A minibinder for an Acp29AB-like protein

The target, accessory gland protein Acp29AB-like from the suzukii subgroup, possibly a single domain of it: MEMEAQLRSLRNIVETQIEQKKNSDKINKEVFQKKGTRHFYIEKENKLSWYSAADKCRQLGGHLATIRNEREIDRVFSGVQPGSYWVDIYSLGGDEGPYVSSLSGKEVKYLKWGIDLTKYNSNHCVNVRVYGREMYTANCTEKLFFVCQAK

The starting design, a 90-residue minibinder: MKKLIADLDRKKDGTVQMYIYSPEDNEVVAREGVKLKKDESDEEIVKAVLKHEDKLSKYLGIKDPKDLEVLEIKKKGNKSAVLIGFKGDQ

This is the structural model for those sequences.
């Protein structure tokens, strides 16, 4: 009798976790759109810090987007409203880098810096400014739009 | 004090696309396609930016639009970036 109740409780826990995963997968498929060979979600209404944007991307079943090359930056941001969008690039050591992805843990291979006229010492996170489609640093607490990628 | 940035990008057809935005607020304040001479002199750029001075000064809370000033211009290839703010601001 006690054993049967424990097994039933464990079964209910497992079934709940399976249902939560199904709902997460469903939401992921509805919001991510194919752009080239990969899938992205572009948040163009809600502005979040880099940290909160990364968390929101994970809640959607993805991750802040890595940008692999110039063709991909053009595909992802084509037709997107002007503004600044967080991506998965941040500096480990200030303005000089190295610049790394939290997804891979490795230094990124592709950077396309724009003309940066802002001179803030704590600009450690990287965003894409859409109408130039170039990268800029900003304080990680600044609230910007953002881009997620699917798994 | 808040500053604005104008990004100018010369397209293949010779037109220059200008976006003026607040990096702090992540807001586009003005956008315009402009025709500039090929050399894109600083004078031409300043004139194009300050065409919007009433809107920009209002956005920044600057009472007299004449106190709005181009503080810095940097150029790279077909692109220019312009720092805009209160007169004499560092």
């Amino acid at each position: 009798m006690e054993m049967e109740a424990q097994l039933r409780s464990l079964r209910n826990i497992v079934e709940t976790q399976i249902e939560q995963k199904k709902n997460s997968d469903k939401i992921n498929k509805e919001v991510f759109q194919k752009k080239g060979t990969r899938h992205f979600y572009i948040e163009k209404e809600n502005k979040l810090s880099w940290y909160s944007a990364a968390d929101k991307c994970r809640q959607l079943g993805g991750h802040l987007a890595t940008i692999r090359n110039e063709r991909e930056i053009d595909r992802v941001f084509s037709g997107v409203q002007p503004g600044s969008y967080w991506v998965d690039i941040y500096s480990l050591g200030g303005d000089e880098g190295p610049y790394v992805s939290s997804l891979s843990g490795k230094e990124v291979k592709y950077l396309k810096w724009g003309i940066d006229l802002t001179k803030y010492n704590s600009n450690h996170c990287v965003n894409v400014r859409v109408y130039g489609r170039e990268m800029y640093t900003a304080n990680c607490t600044e609230k910007l739009f953002f881009v997620c990628q699917a798994k | 004090m808040k500053k604005l940035i104008a990004d100018l990008d010369r397209k293949k057809d010779g037109t220059v696309q200008m976006y003026i935005y607040s990096p702090e607020d992540n807001e586009v304040v003005a956008r315009e396609g402009v025709k500039l001479k090929k050399d894109e002199s600083d004078e031409e750029i300043v004139k194009a930016v300050l065409k919007h001075e009433d809107k920009l000064s209002k956005y920044l809370g600057i009472k007299d639009p004449k106190d709005l000033e181009v503080l810095e211009i940097k150029k790279k290839g077909n692109k220019s970036a312009v720092l805009i703010g209160f007169k004499g601001d560092q």

The binder's strands lie against a mixed surface. On the target, a loop presents the aliphatic I115 and L117, while R129, Y131 and E134 offer charged and aromatic groups, and K47, P82, S84 and L144 form a further patch. All structures and binding effects here are computed, not measured, and may be mistaken. Each design changes binder residues in the incumbent, the best design so far.

1. D7E lengthens a side chain resting on target Y131, and E27V removes a salt bridge to target K47. The design ranks about level with the start, which remains the incumbent. E7 hydrogen-bonds to target Y136, binder K76 gains a hydrogen bond to the backbone of target W113, and V27 makes no lasting contact. Gains and losses may cancel, or each may matter little.

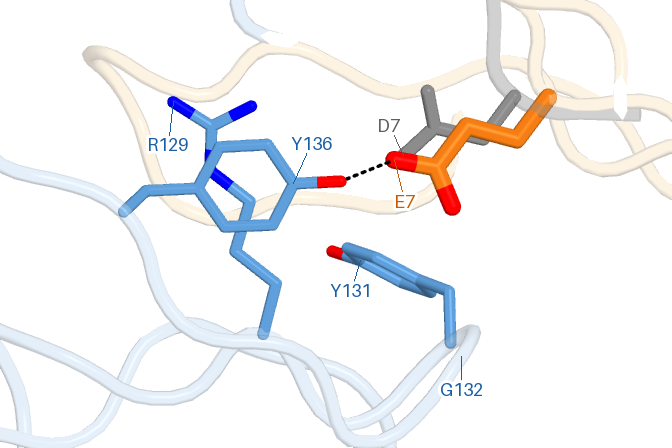
D7E near target R129, Y131, G132 and Y136, with the old side chain gray, the new one orange and target residues blue. Each close-up shows one of several predicted models, with close polar atoms joined by dashes; the discussion ignores those that don't recur across predictions.

2. K76F puts an aromatic ring in place of a strand 4 lysine that lies against target I115. The design is far inferior by the score, and no reliable binding arrangement emerges. Although a ring beside isoleucine looks reasonable, this position may need a flexible chain with a polar tip.

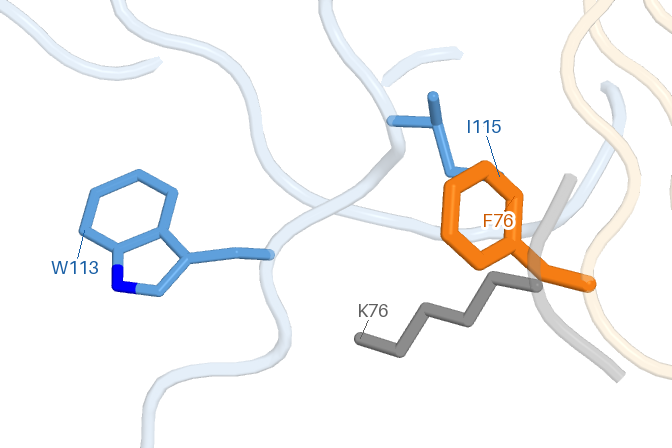
K76F with target W113 and I115.

3. Y21E, K75E and A81E introduce acids. Y21 hydrogen-bonds to target R129 and rests on both it and Y131, K75 grazes target I115, and A81 sits against target I115 and L117. The design ranks far lower, with its placement uncertain. Burying a carboxylate against aliphatic groups and losing the tyrosine ring are both plausible costs, but they cannot be separated.

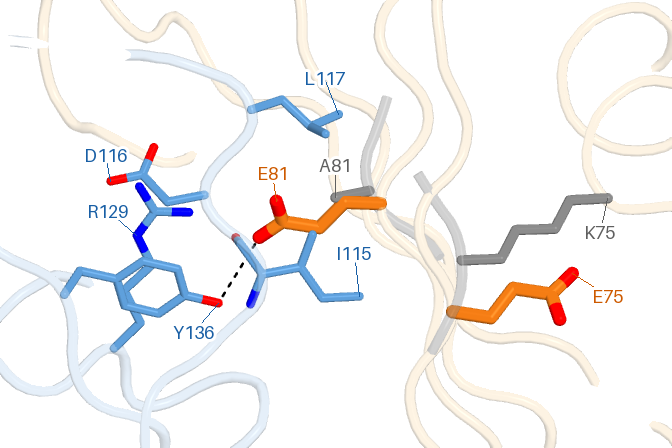
A81E and K75E with target I115, D116, L117, R129 and Y136.

4. E27A trims the glutamate paired with target K47. The modelled interaction is essentially unchanged, and the incumbent stays. A27 has no persistent partner on the target. Since valine was also tolerated here, this salt bridge appears dispensable.

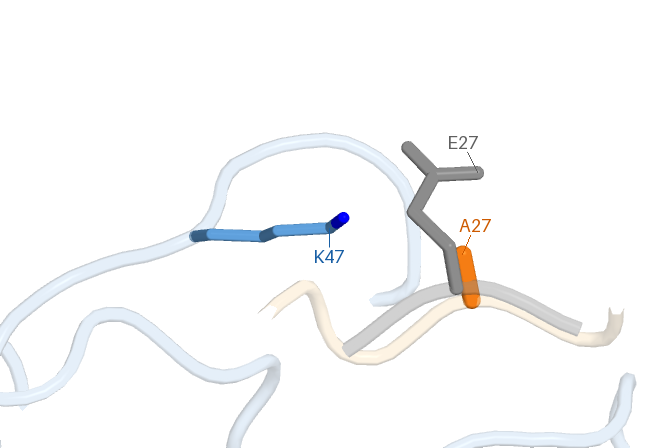
E27A with target K47.

5. D9R, N26L and K79R come together. D9 has no regular contact, N26 touches target K47, S84 and L144 and hydrogen-bonds to the S84 backbone, and K79 forms a salt bridge with target E134. The combination is computed to be highly unfavorable and yields no dependable complex. Leucine's side chain cannot hydrogen-bond, which may matter at 26, though either arginine could also be responsible.

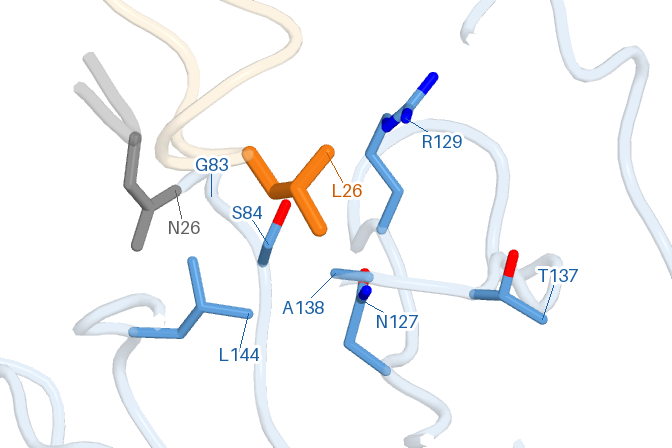
N26L, laid onto the incumbent's pose, with target G83, S84, R129 and L144 among the residues shown.

6. D7L and D9P alter strand 1, where D7 touches target Y131 and D9 has no steady partner. The modelled interaction gets much weaker, and the binder's position is unresolved. Proline lacks the amide hydrogen used in strand pairing and may distort the sheet, but a cost from leucine is not excluded.

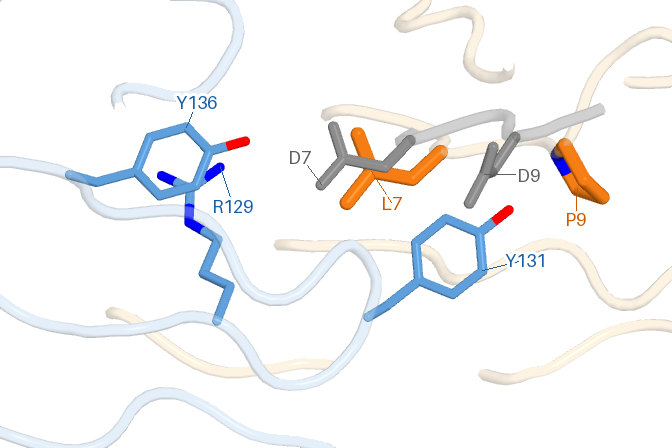
D7L and D9P with target R129, Y131 and Y136.

7. Y19L replaces a ring lying on target P82 and Y131. K74R and K79R exchange the lysines that meet target I115 and L117, and target E134, respectively. This design ranks lower and lacks a trustworthy docked structure. Charge is conserved, so lost aromatic packing or the broader guanidinium groups may be the cause.

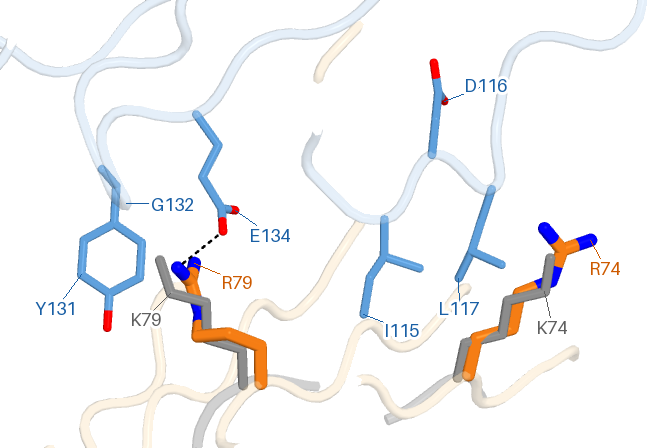
K74R and K79R with target I115, D116, L117, Y131, G132 and E134.

8. K74V, K76I and K79H replace the lysines along target I115, L117 and E134. By the score the result is greatly inferior, with no settled binding mode. Short branched chains may lack the reach of lysine's methylenes, and a largely neutral histidine would be a poor partner for E134. No single change can be blamed.

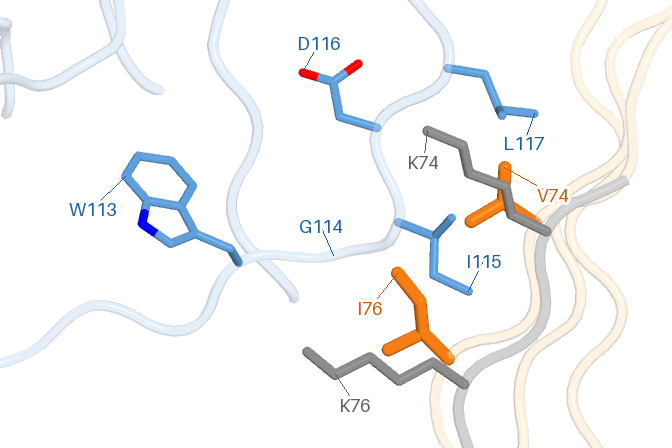
K76I and K74V, laid onto the incumbent's pose, with target residues W113 through L117.

9. Y21R removes the ring on target R129 and Y131, P23E changes a loop residue with no stable contact, and A81W enlarges the alanine against target I115 and L117. The design ranks much lower, and the complex is poorly defined. Arginine could repel R129 and tryptophan could crowd the aliphatic loop, though neither is tested alone.

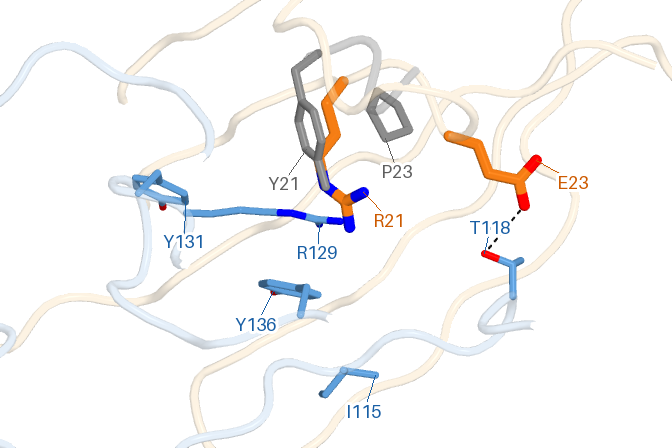
Y21R and P23E with target I115, T118, R129, Y131 and Y136.

10. I5W enlarges a residue that only brushes target L117, T118 and R129, while E72K reverses a charge beside target L117. The pair is computed to be favorable and becomes the incumbent. W5 spreads over target D116, L117, T118, R129 and Y136. K72 keeps the L117 contact and hydrogen-bonds to its backbone. Binder P23 now meets target R129, while D7 loses its packing on target Y131. Either the broader surface or the new hydrogen bond could account for the gain.

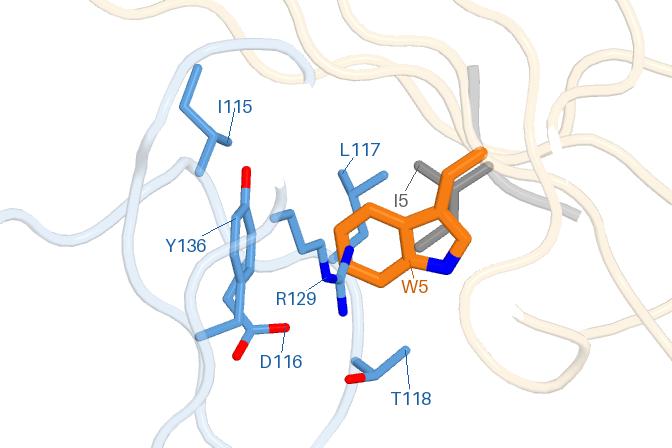
I5W with target I115, D116, L117, T118, R129 and Y136.

11. Y21F deletes the hydroxyl from the tyrosine that hydrogen-bonds to target R129 and lies against R129 and Y131. The modelled interaction gets weaker, so tyrosine stays. F21 retains only the packing on R129. Binder W5 also loses target D116 and T118, and P23 loses R129, suggesting that the hydroxyl helps seat this region.

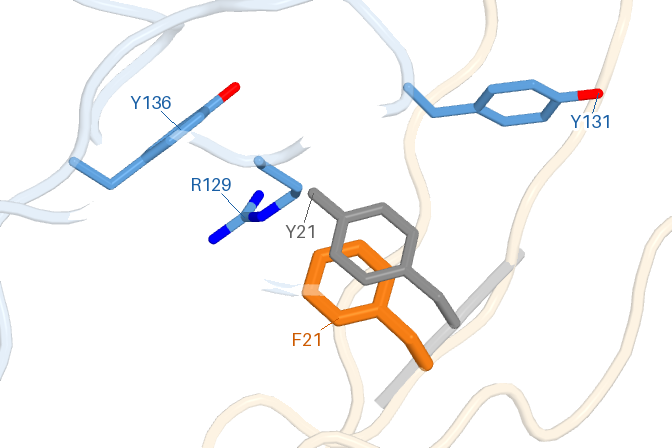
Y21F with target R129, Y131 and Y136.

12. W5Y, D7I and P23Y alter the broad tryptophan contact around target L117, an aspartate skimming target Y131 and Y136, and the proline on target R129. The design is far inferior by the score and cannot be placed with confidence. Losing proline's rigidity or the polar group at 7 may contribute, but no contacts are available to decide.

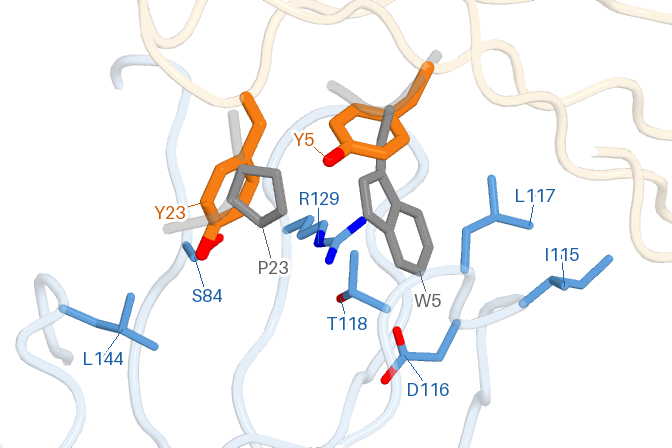
W5Y and P23Y with target S84, I115 through T118, R129 and L144.

13. N26D turns an amide into an acid. In the incumbent, N26 touches target K47, G83, S84 and F145 and hydrogen-bonds to the S84 backbone. The design ranks higher and is carried forward. D26 forms a salt bridge with K47 and still touches G83 and F145. Elsewhere, binder Y19 loses target P82, Y21 and P23 lose target R129, and D7 approaches the like charge of target E134. The new charge pair probably outweighs these costs.

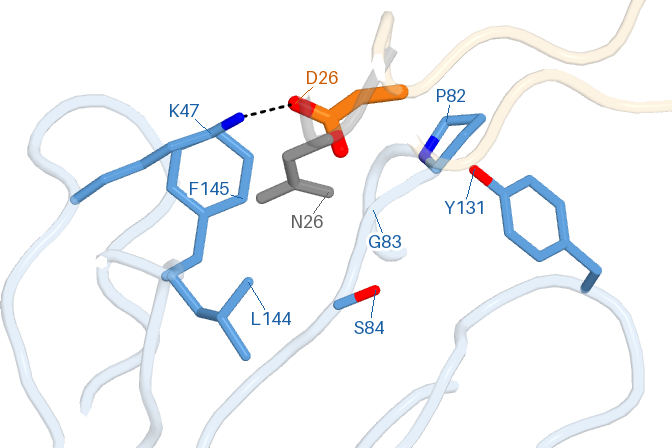
N26D with target K47, P82, G83, S84, Y131, L144 and F145.

14. K72F and K76W substitute rings for the lysines on target L117 and I115, respectively. The changes are computed to be strongly unfavorable, leaving no credible bound structure. This agrees with design 2 in suggesting that 76 tolerates aromatics poorly, although F72 may share the blame.

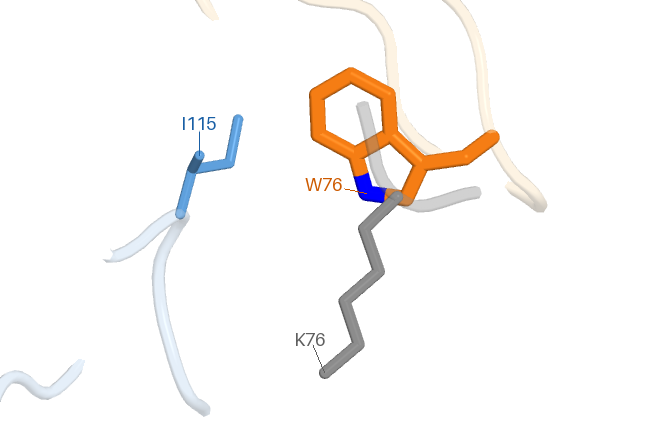
K76W with target I115.

15. Y21F is now made with D26 present, where Y21 rests only on target Y131. The design ranks below the incumbent. F21 keeps Y131 and adds packing on target R129, so the contacts do not explain the decline. Tyrosine is nevertheless preferred in both backgrounds.

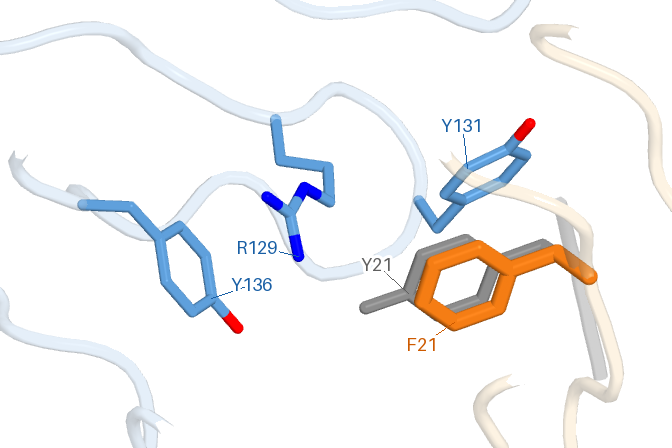
Y21F with target R129, Y131 and Y136.

16. W5I restores isoleucine in place of the ring covering target D116, L117, T118 and R129. D9F changes a residue with no regular partner, and K76E reverses the charge beside target I115. The design is superior by the score and takes over as incumbent. I5 touches only L117, E76 still lies on I115, and F9 covers target Y131, G132 and E134. Binder D7 hydrogen-bonds to Y131 and escapes its like-charge approach to E134, while Y21 hydrogen-bonds to target S84. Binder V28 loses target P82, and K74 loses a hydrogen bond to the D116 backbone. The new aromatic packing is an attractive explanation, but the changes share the credit.

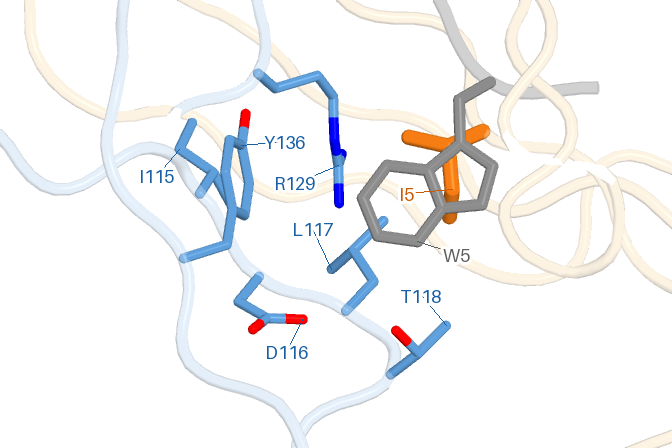
W5I with target I115, D116, L117, T118, R129 and Y136.

Design 16 is the best overall. It carries D9F, N26D, E72K and K76E, ranks far above the start and has a confidently predicted interface.

Its sequence: MKKLIADLFRKKDGTVQMYIYSPEDDEVVAREGVKLKKDESDEEIVKAVLKHEDKLSKYLGIKDPKDLEVLKIKKEGNKSAVLIGFKGDQ

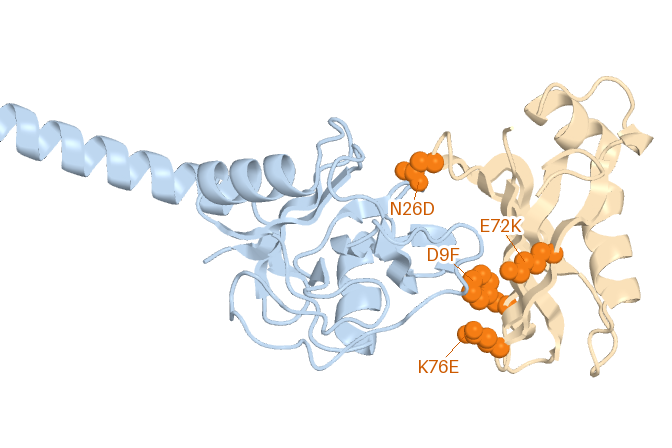
The whole final complex, with the target pale blue, the binder pale orange and side chains that differ from the start as orange spheres.

The predictions favor a binder that surrounds target Y131 with rings, at 9, 19 and 21, supported by V28 and a hydrogen bond from D7. Position 21 does better as tyrosine than as phenylalanine. Aspartate at 26 pairs with target K47 and hydrogen-bonds to S84, whereas the acid at 27 appears optional. Lysine at 79 pairs with target E134 and reaches the W113 backbone. Target I115 and L117 are covered by I5, the small A81 and the flexible, charged chains of K72, K74 and E76; tryptophan at 5 is not required.

The predictions most clearly discourage phenylalanine at 76 or 21, each tested alone. On the weaker evidence of combined changes, they also disfavor hydrophobic replacements along strand 4, bulk or charge at 81, charge at 21, proline at 9, leucine at 26 and substitutes for lysine at 79.